The target is HslO, a bacterial chaperone of the Hsp33 family, from Bacillota. Its sequence, which may cover only one domain, is: MKDYLIRGIDKTGNIRIFVATTTNMVEEARNNHNTSPTATAALGRALTAGSMMGVMMKNEKDRLTLKISGDGPIGTIMIVANNKVEIKGYVDHPYADVPSRDDGKLDVGRLVGSNGTITTIMDLGLKEPYIGQANLVSGEIAEDLATYYVISEQQPSAIGLGVLVDKDISVKAAGGYIIQLLPDVSDEDITKIEEAISKHLQYPL

The site spans helices bearing Glu143 to Ile151 and Asp187 to Ser198, strands bearing Ala158, Ile179 and Leu181, and nearby loops. The binder is a nanobody, numbered sequentially along its chain, and it starts as: EVQLVESGGGLVQTGDSLRLSCAASGSTSIALYMAWFRQAPGKQRELVARVFNDGSTEYADFAKVRFTISRDTAKQTVYLQMSSLRPEDTAVYYCAVRGIFRIYWGQGTQVTVSS

Backbone model:
């Protein structure tokens, strides 16, 4: 199954949507860096996010750096992307790992840590790059990035990221989505969109 | 529309306790969690504690031992019990409700801890 990225705007012009599958990309990164299962999940979530964020940029020479620096054992996660889904990523400590959660899921939040920052650096060919930053809230990456967009970009965003690591430590599936409200959407319409998303996406209540 | 009203802030001394309250009104049907954040002068707003819909809680490291978040669903109210306060806890404390796309903020309540 090959990787893909789709972007679009809903019929009413209220939201823009990015959806990506990144299974092959994340498996390649695992092979290149020899990441532990939890580090593969952390790096894979970051690579998936960076791929979708990259295609938001207008120009071929634009570059995004996504830096996630928590207090967890993985250290810093660093992603560099362009608008053609050409992406590189690494982590400080690819062999770091932590126990699974009680429900058996990989504990990315513990590996990354929730004390630290998420930083975006966009080189858009101007004299100085744009730099945005927010504190981490969970270390789970999707929530931290969504919070970054809300707080630092004033860009209401819903983000999901997932990496499924098989028992042989290979990547079985990876992907995610970014959904963003377009300007001037009414509060009434936002409520309707949230209710629809809540019914059709498996968000925690 | 979600509205949040904090109360309970004030000036206290090192070692004192303080209880913050946040009353929520309006539509909160799509809340992922309720939380307390704080912002000291010159610093970024940081999470203190949060409570999820299933009643589970999470705390920042500085808050784990000294602070307790709790929720009264019937009153639509969230509390932050702060114990053993220190000068570095001085900040504006904000109640927050995390929606899917947005964070809804209260106006904040000042907590000042003197030496």
């Amino acid at each position: 199954m090959k990787d893909y990225l789709i972007r679009g705007i809903d019929k009413t012009g209220n939201i823009r949507i990015f959806v990506a599958t990144t299974t092959n990309m994340v498996e390649e990164a695992r092979n290149n860096h020899n990441t532990s299962p939890t580090a593969t999940a952390a790096l894979g979530r970051a690579l998936t996010a960076g791929s979708m964020m990259g295609v938001m940029m207008k120009n071929e020479k634009d570059r995004l750096t996504l830096k996630i620096s928590g207090d967890g054992p993985i250290g810093t996660i660093m992603i560099v992307a362009n608008n053609k889904v050409e992406i590189k990523g690494y982590v400080d400590h690819p062999y770091a790992d932590v126990p699974s959660r009680d429900d058996g899921k990989l504990d990315v939040g513990r590996l990354v840590g929730s004390n630290g920052t998420i930083t975006t650096i966009m080189d858009l060919g101007l004299k100085e790059p744009y730099i945005g930053q927010a504190n981490l809230v969970s270390g789970e990456i999707a929530e931290d990035l969504a919070t970054y967009y809300v707080i630092s970009e004033q860009q209401p965003s819903a983000i999901g990221l997932g990496v499924l690591v098989d028992k042989d430590i290979s990547v079985k599936a990876a992907g995610g989505y970014i959904i963003q409200l377009l300007p001037d959407v009414s509060d009434e319409d936002i409520t309707k969109i949230e209710e629809a998303i809540s019914k059709h996406l498996q968000y925690p209540l | 529309e979600v509205q949040l009203v904090e109360s309970g802030g004030g000036l206290v001394q090192t070692g004192d306790s303080l209880r913050l309250s946040c009353a929520a009104s309006g539509s909160t049907s799509i809340a992922l969690y309720m939380a307390w954040f704080r912002q000291a002068p010159g610093k970024q707003r940081e999470l203190v504690a949060r409570v999820f819909n299933d009643g589970s809680t999470e705390y920042a490291d500085f808050a784990k031992v000294r602070f307790t978040i709790s929720r009264d669903t019937a009153k639509q109210t969230v509390y932050l019990q702060m114990s053993s306060l220190r000068p570095e806890d001085t900040a504006v404390y904000y109640c927050a409700v995390r929606g899917i796309f947005r964070i809804y903020w209260g106006q904040g309540t000042q907590v000042t801890v003197s030496s």

All structures and binding effects here are computed, not measured in a laboratory. Each variant is compared with its parent, the best design so far. Mutations are always in the nanobody, and the residues they contact are the target's.

What does p.Leu32Asp + p.Glu58Asn do to the starting design? Neither Leu32 in CDR1 nor Glu58 in CDR2 touches the target steadily. The result is a large predicted loss, with no reliably placed complex. The parent's contacts do not explain this, though a charge at position 32 may disturb the loop or its approach to the target.

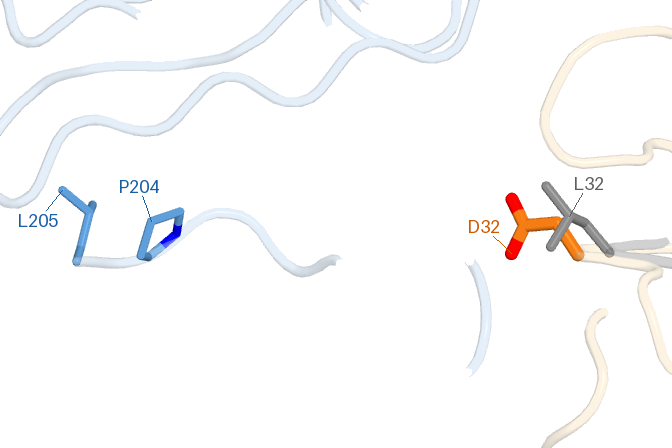
Position 32 in p.Leu32Asp near target Pro204 and Leu205, with the old side chain gray, the new one orange and target residues blue. In every panel, a dashed line is a polar contact in that particular model; the discussion ignores those that don't recur across predictions.

How does p.Ile30Trp + p.Gly99Phe fare? Ile30 in CDR1 rests against Glu194 and Glu195, while Gly99 in CDR3 only grazes Glu194. Predicted binding is improved, and this variant becomes the parent. Trp30 lies along Glu195, Ser198 and Lys199, and Phe99 covers Glu194. The nanobody's Arg102 gains a hydrogen bond to Thr191, although its Tyr33 loses one to Glu143. Covering more of the helix may account for the gain.

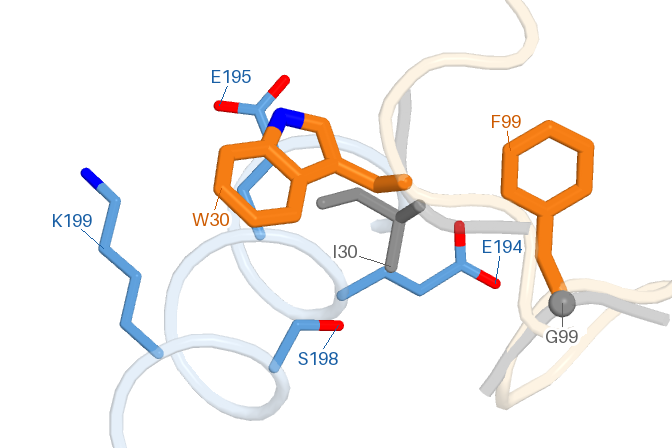
The mutations p.Ile30Trp + p.Gly99Phe beside target Glu194, Glu195, Ser198 and Lys199.

What follows from p.Arg50Tyr + p.Arg102Trp? Arg50 in CDR2 forms a salt bridge with Glu143. Arg102 in CDR3 forms one with Glu194 and also contacts Asp187, Ile190 and Thr191. This variant is a much poorer predicted binder. Tyr50 moves to Val137, and Trp102 to Pro156 and Leu181. These contacts apparently cannot replace the charge pairing, even though the nanobody's Arg98 now pairs with Glu143.

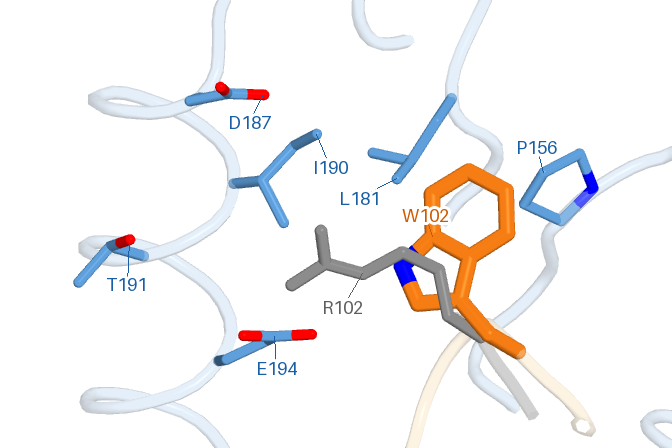
A view of p.Arg102Trp with target Pro156, Leu181, Asp187, Ile190, Thr191 and Glu194.

What is the effect of p.Trp30Ser + p.Arg98Ala + p.Phe101Leu? Trp30 lies on the Glu195 helix, and Arg98 in CDR3 hydrogen-bonds to Thr147. Phe101, also in CDR3, fills a largely hydrophobic pocket that includes Pro156, Ala158, Ile179, Leu181, Ile193 and Ile197. The combination is computed to be strongly unfavorable, and the model cannot settle on a complex. Every side chain shrinks, so lost packing and lost hydrogen bonding may both contribute.

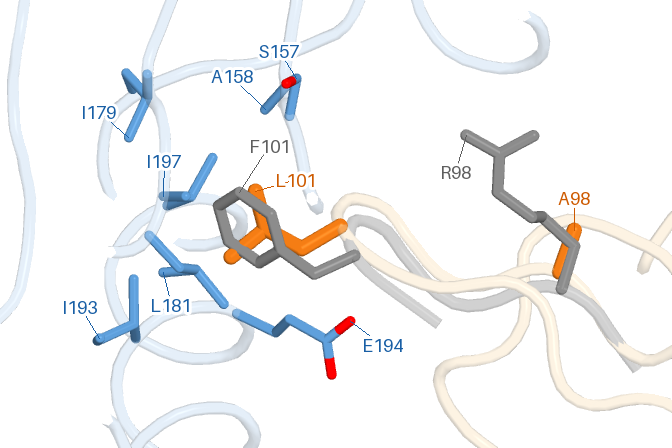
The mutations p.Phe101Leu + p.Arg98Ala with target Ala158, Ile179, Leu181 and Ile197.

Where does p.Ile100Gln + p.Phe101Gln lead? Ile100 sits against Ala158, Glu194 and Ile197, next to Phe101 in its pocket. By the model, the variant is far less likely to bind, and its placement is uncertain. Glutamine's amide needs hydrogen-bond partners, which this greasy surface probably supplies poorly.

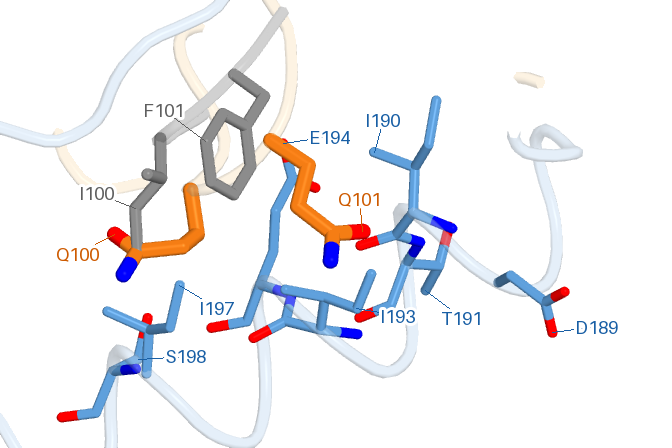
An overlay of p.Phe101Gln + p.Ile100Gln and the parent, near target Ile190, Ile193, Glu194 and Ile197.

What about p.Trp30Thr + p.Phe99Ser? Trp30 touches Glu195, Ser198 and Lys199, and Phe99 leans on Glu194. This pair brings a predicted gain and is carried forward. Both new hydroxyls hydrogen-bond to Glu194, as does the backbone of the nanobody's Ile100. Its Tyr33 regains Glu143, and its Arg102 forms a salt bridge with Asp187. The glutamate seems better served by small hydrogen-bond donors than by aromatic cover.

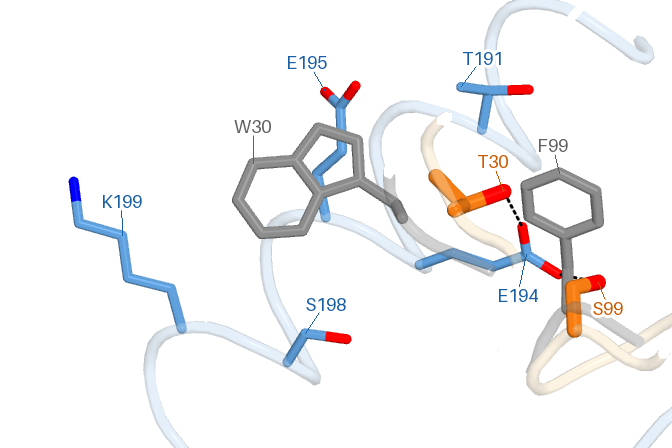
The mutations p.Trp30Thr + p.Phe99Ser beside target Thr191, Glu194, Glu195 and Ser198.

How does the model treat p.Phe101Tyr + p.Arg102Ile? Phe101 occupies the pocket, while Arg102 pairs with Asp187 and Glu194 and contacts Ile190 and Thr191. Predicted binding is essentially unchanged, so the parent stays. Tyr101 keeps the ring's packing and adds a hydrogen bond to the Ile179 backbone, whereas Ile102 merely brushes Ile190 and Glu194. The new bond may offset the lost salt bridges, or neither change may matter much.

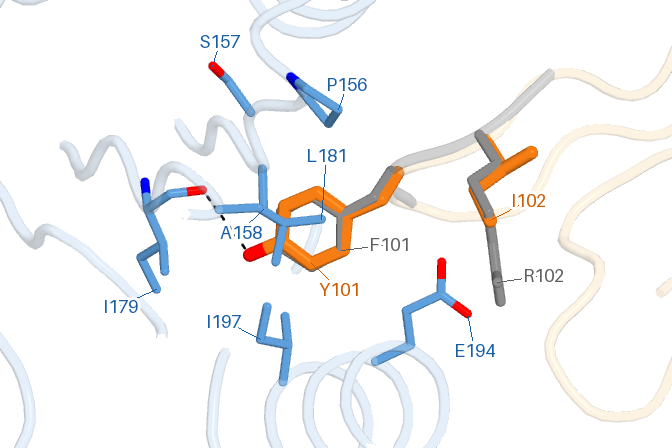
A view of p.Phe101Tyr + p.Arg102Ile with target Pro156, Ile179, Leu181 and Glu194.

What comes of p.Arg50Gly + p.Phe101Val? Arg50 holds Glu143, and Phe101 reaches across the pocket to Leu181 and Ile193. Predicted binding is sharply reduced, and no dependable arrangement emerges. Glycine cannot form the salt bridge, and valine, although hydrophobic, is probably too short to fill the pocket.

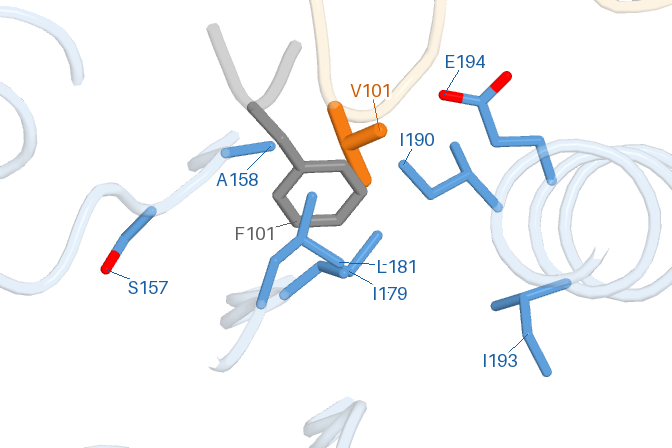
Position 101 in p.Phe101Val among target Ala158, Ile179, Leu181 and Ile193.

What happens with p.Thr30Val + p.Arg102Pro? Thr30 hydrogen-bonds to Glu194, and Arg102 links Asp187, Thr191 and Glu194. A large predicted loss follows, with the nanobody's position unresolved. Valine has threonine's shape without its hydroxyl. Since isoleucine at 102 is tolerated alongside Tyr101, proline's constraint on the CDR3 backbone may matter more than the missing charge.

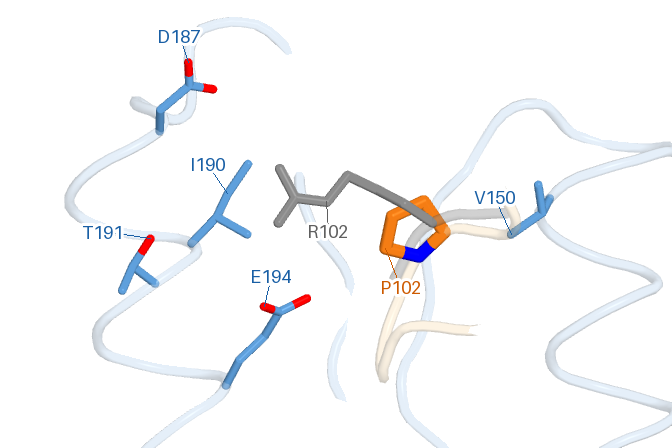
Position 102 in p.Arg102Pro near target Asp187, Ile190, Thr191 and Glu194.

How does p.Tyr33His + p.Ser99Thr + p.Phe101His compare? Tyr33 in CDR1 hydrogen-bonds to Glu143 and Ser99 to Glu194, while Phe101 sits in the pocket. The set is computed to be highly unfavorable and yields no trustworthy complex. Histidine's smaller, more polar ring may suit the pocket badly, but the other mutations could share the blame.

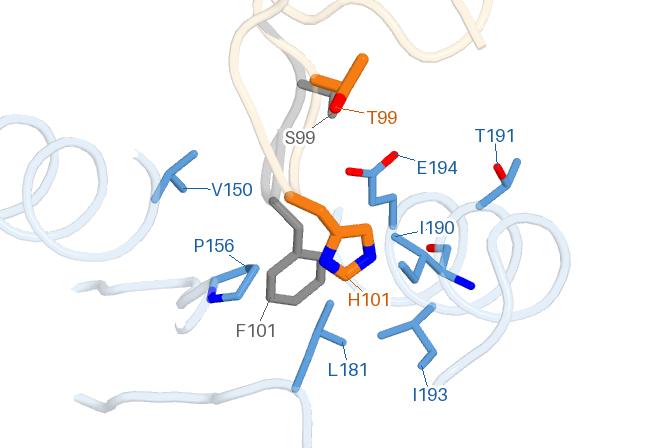
An overlay of p.Phe101His + p.Ser99Thr and the parent, near target Pro156, Leu181, Ile193 and Glu194.

And p.Phe52Ile + p.Phe101Tyr + p.Ile103Leu? Phe52 in CDR2 has no steady partner, Phe101 is in the pocket, and Ile103 in CDR3 lightly touches Val150 and Ile151. The variant is a better predicted binder and takes over as parent. Tyr101 again bonds to the Ile179 backbone, Leu103 settles against Ile151, and Ile52 grazes Leu205, while the nanobody's Tyr33 loses its bond to Glu143. Tyrosine may help more with Arg102 retained, though no mutation is tested alone.

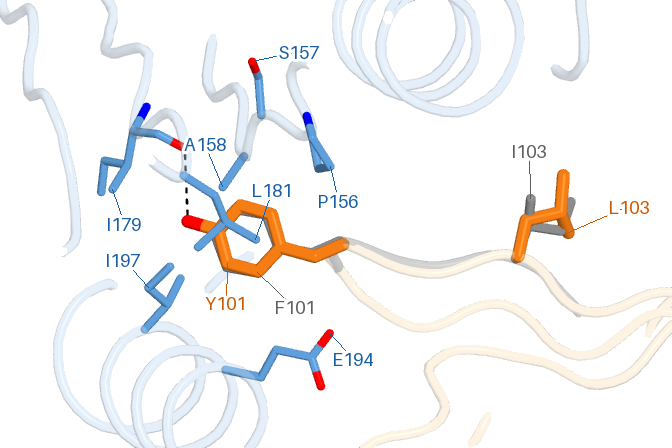
The mutations p.Phe101Tyr + p.Ile103Leu with target Pro156, Ala158, Ile179 and Leu181.

What does p.Leu32Ile + p.Arg98Tyr + p.Tyr101Lys bring? In this parent Leu32 lies against Tyr203 and Leu205, Arg98 bonds to Thr147, and Tyr101 fills the pocket. The model finds the variant much less likely to bind, and docks it differently. Ile32 has no steady contact, Tyr98 rests on Glu143, and Lys101 meets Ile159, Tyr177, Glu194 and Leu205. The cost of burying a charge plausibly keeps lysine out of the pocket.

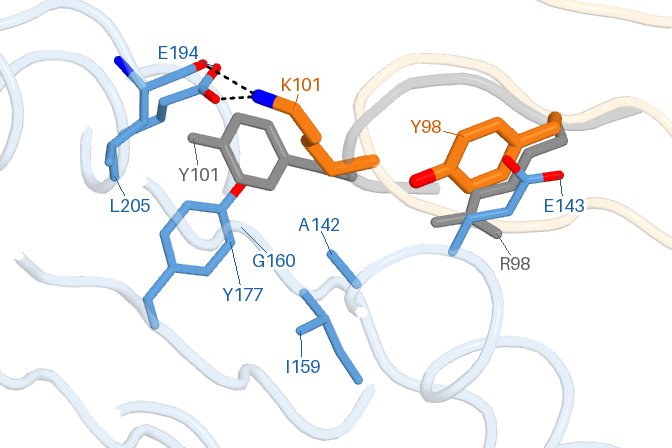
An overlay of p.Tyr101Lys + p.Arg98Tyr and the parent, with target Glu143, Ile159, Tyr177, Glu194 and Leu205.

How does p.Tyr33Phe + p.Arg98His turn out? Tyr33 skims Val137, Glu143 and Leu205, and Arg98 bonds to Thr147. Predicted binding is greatly reduced. Phe33 still grazes Glu143 and His98 keeps a bond to Thr147, but the nanobody's Leu32 and Ile100 lose Leu205 and Tyr203, respectively. These shifts hardly explain so large a drop. Arginine's reach or charge may count for more than the hydrogen bond itself.

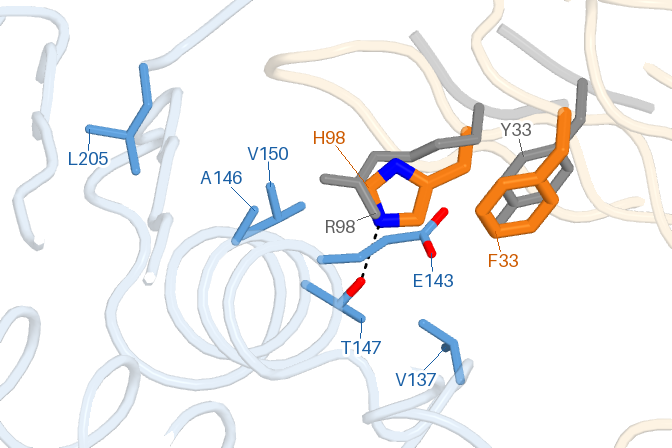
A view of p.Arg98His + p.Tyr33Phe with target Val137, Glu143, Thr147 and Leu205.

What is predicted for p.Leu32Glu + p.Arg50Leu + p.Arg98Tyr? The original residues contact Tyr203 and Leu205, Glu143, and Thr147, in that order. The predicted loss is severe, and no convincing complex forms. Removing positive charges while adding a negative one probably suits this acidic site poorly, especially with the glutamate facing hydrophobic residues.

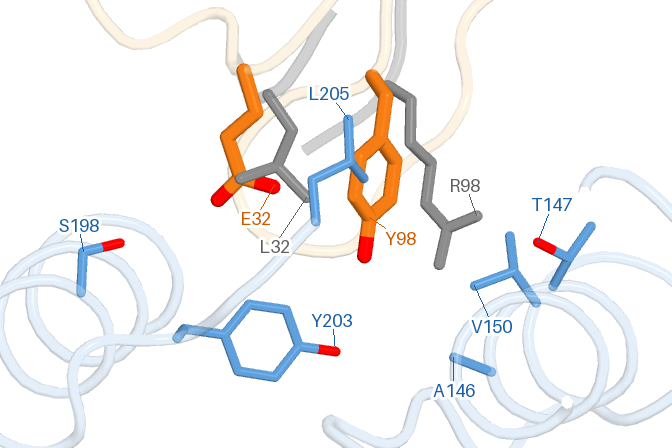
An overlay of p.Arg98Tyr + p.Leu32Glu and the parent, near target Thr147, Val150, Tyr203 and Leu205.

What results from p.Tyr101Phe + p.Leu103Thr? Tyr101 bonds to the Ile179 backbone from within the pocket, and Leu103 touches Ile151. This is a far poorer predicted binder. Phe101 fills the pocket without that bond, Thr103 finds no steady partner, and the nanobody's Arg98 releases Thr147. Because phenylalanine serves in earlier parents, suspicion falls more on losing the hydrophobic side chain at 103.

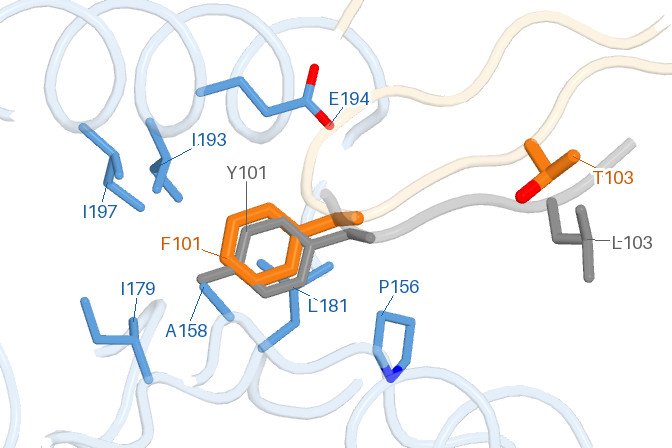
The mutations p.Tyr101Phe + p.Leu103Thr with target Pro156, Ile179, Leu181 and Ile197.

What does the model make of p.Thr30Asn + p.Arg50Val? Thr30 bonds to Glu194 and touches Glu195, while Arg50 pairs with Glu143. The change is computed to be very unfavorable. Asn30 only brushes Glu195, and Val50 only brushes Val137. Losing polar links to glutamates on separate helices is the likely cause.

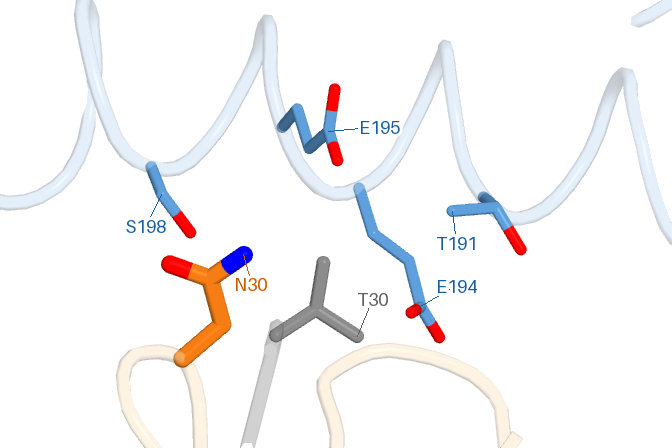
Position 30 in p.Thr30Asn beside target Thr191, Glu194, Glu195 and Ser198.

Where does p.Ser99Arg + p.Tyr101Leu stand? Ser99 bonds to Glu194, and Tyr101 spans the pocket. Predicted binding is reduced, though more moderately than in the other losses. Arg99 forms a salt bridge with Glu194 and a hydrogen bond with Thr191. Leu101 keeps Pro156, Ala158 and Ile197 but no longer reaches Ile179, Leu181, Ile190 or Ile193. The added charge pairing seems unable to compensate for a partly empty pocket.

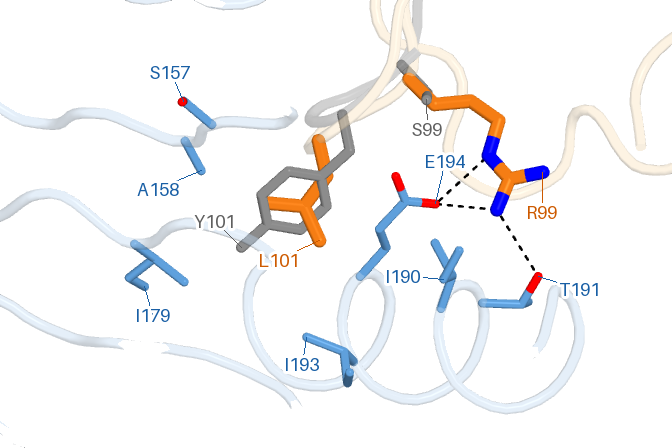
A view of p.Tyr101Leu + p.Ser99Arg with target Ala158, Ile179, Thr191, Ile193 and Glu194.

How does p.Tyr33Asn + p.Ile52Tyr + p.Tyr101Phe perform? Tyr33 lightly touches Val137, Glu143 and Leu205, Ile52 grazes Leu205, and Tyr101 bonds to the Ile179 backbone. The outcome is a large predicted loss. Phe101 stays in the pocket without that bond, and neither Asn33 nor Tyr52 makes steady contact. The nanobody also loses packing against Ile151, Tyr203 and Leu205, suggesting that peripheral residues help seat the whole interface.

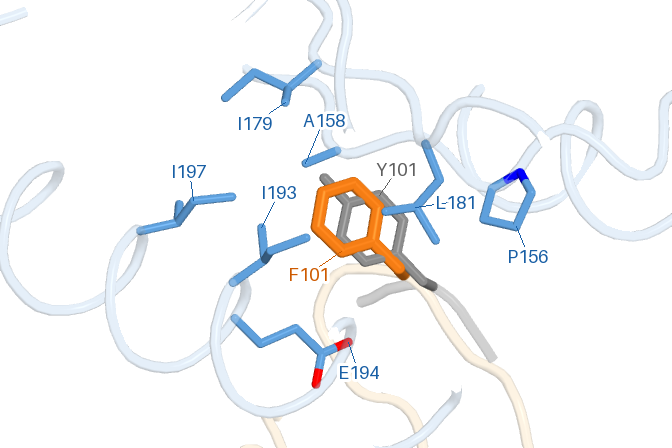
Position 101 in p.Tyr101Phe among target Pro156, Ile179, Leu181 and Ile193.

The best design overall carries p.Ile30Thr + p.Phe52Ile + p.Gly99Ser + p.Phe101Tyr + p.Ile103Leu relative to the start. It is a far better predicted binder, with a confidently modelled interface: EVQLVESGGGLVQTGDSLRLSCAASGSTSTALYMAWFRQAPGKQRELVARVINDGSTEYADFAKVRFTISRDTAKQTVYLQMSSLRPEDTAVYYCAVRSIYRLYWGQGTQVTVSS

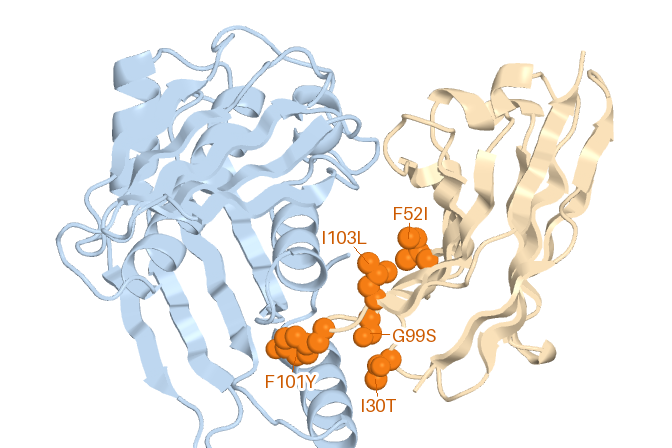
The final complex, with the target pale blue, the nanobody pale orange and side chains that differ from the start as orange spheres.

What does this target want from a binder? The predictions favor a large aromatic ring at nanobody position 101, with tyrosine able to bond to the target's Ile179 backbone. Around it they favor hydrophobic side chains at 100, 103 and 32, facing the target's Ile197, Ile151 and Leu205. Small hydroxyl residues at 30 and 99 suit the target's Glu194. Arginine is favored at 50 for Glu143 and at 98 for Thr147, and it fits at 102, although it seems less essential there.

The predictions argue against smaller or charged residues at 101, acids at 32, proline at 102, and replacing Tyr33, Arg50 or Arg98. Since every variant combines mutations, each single-position preference remains an inference.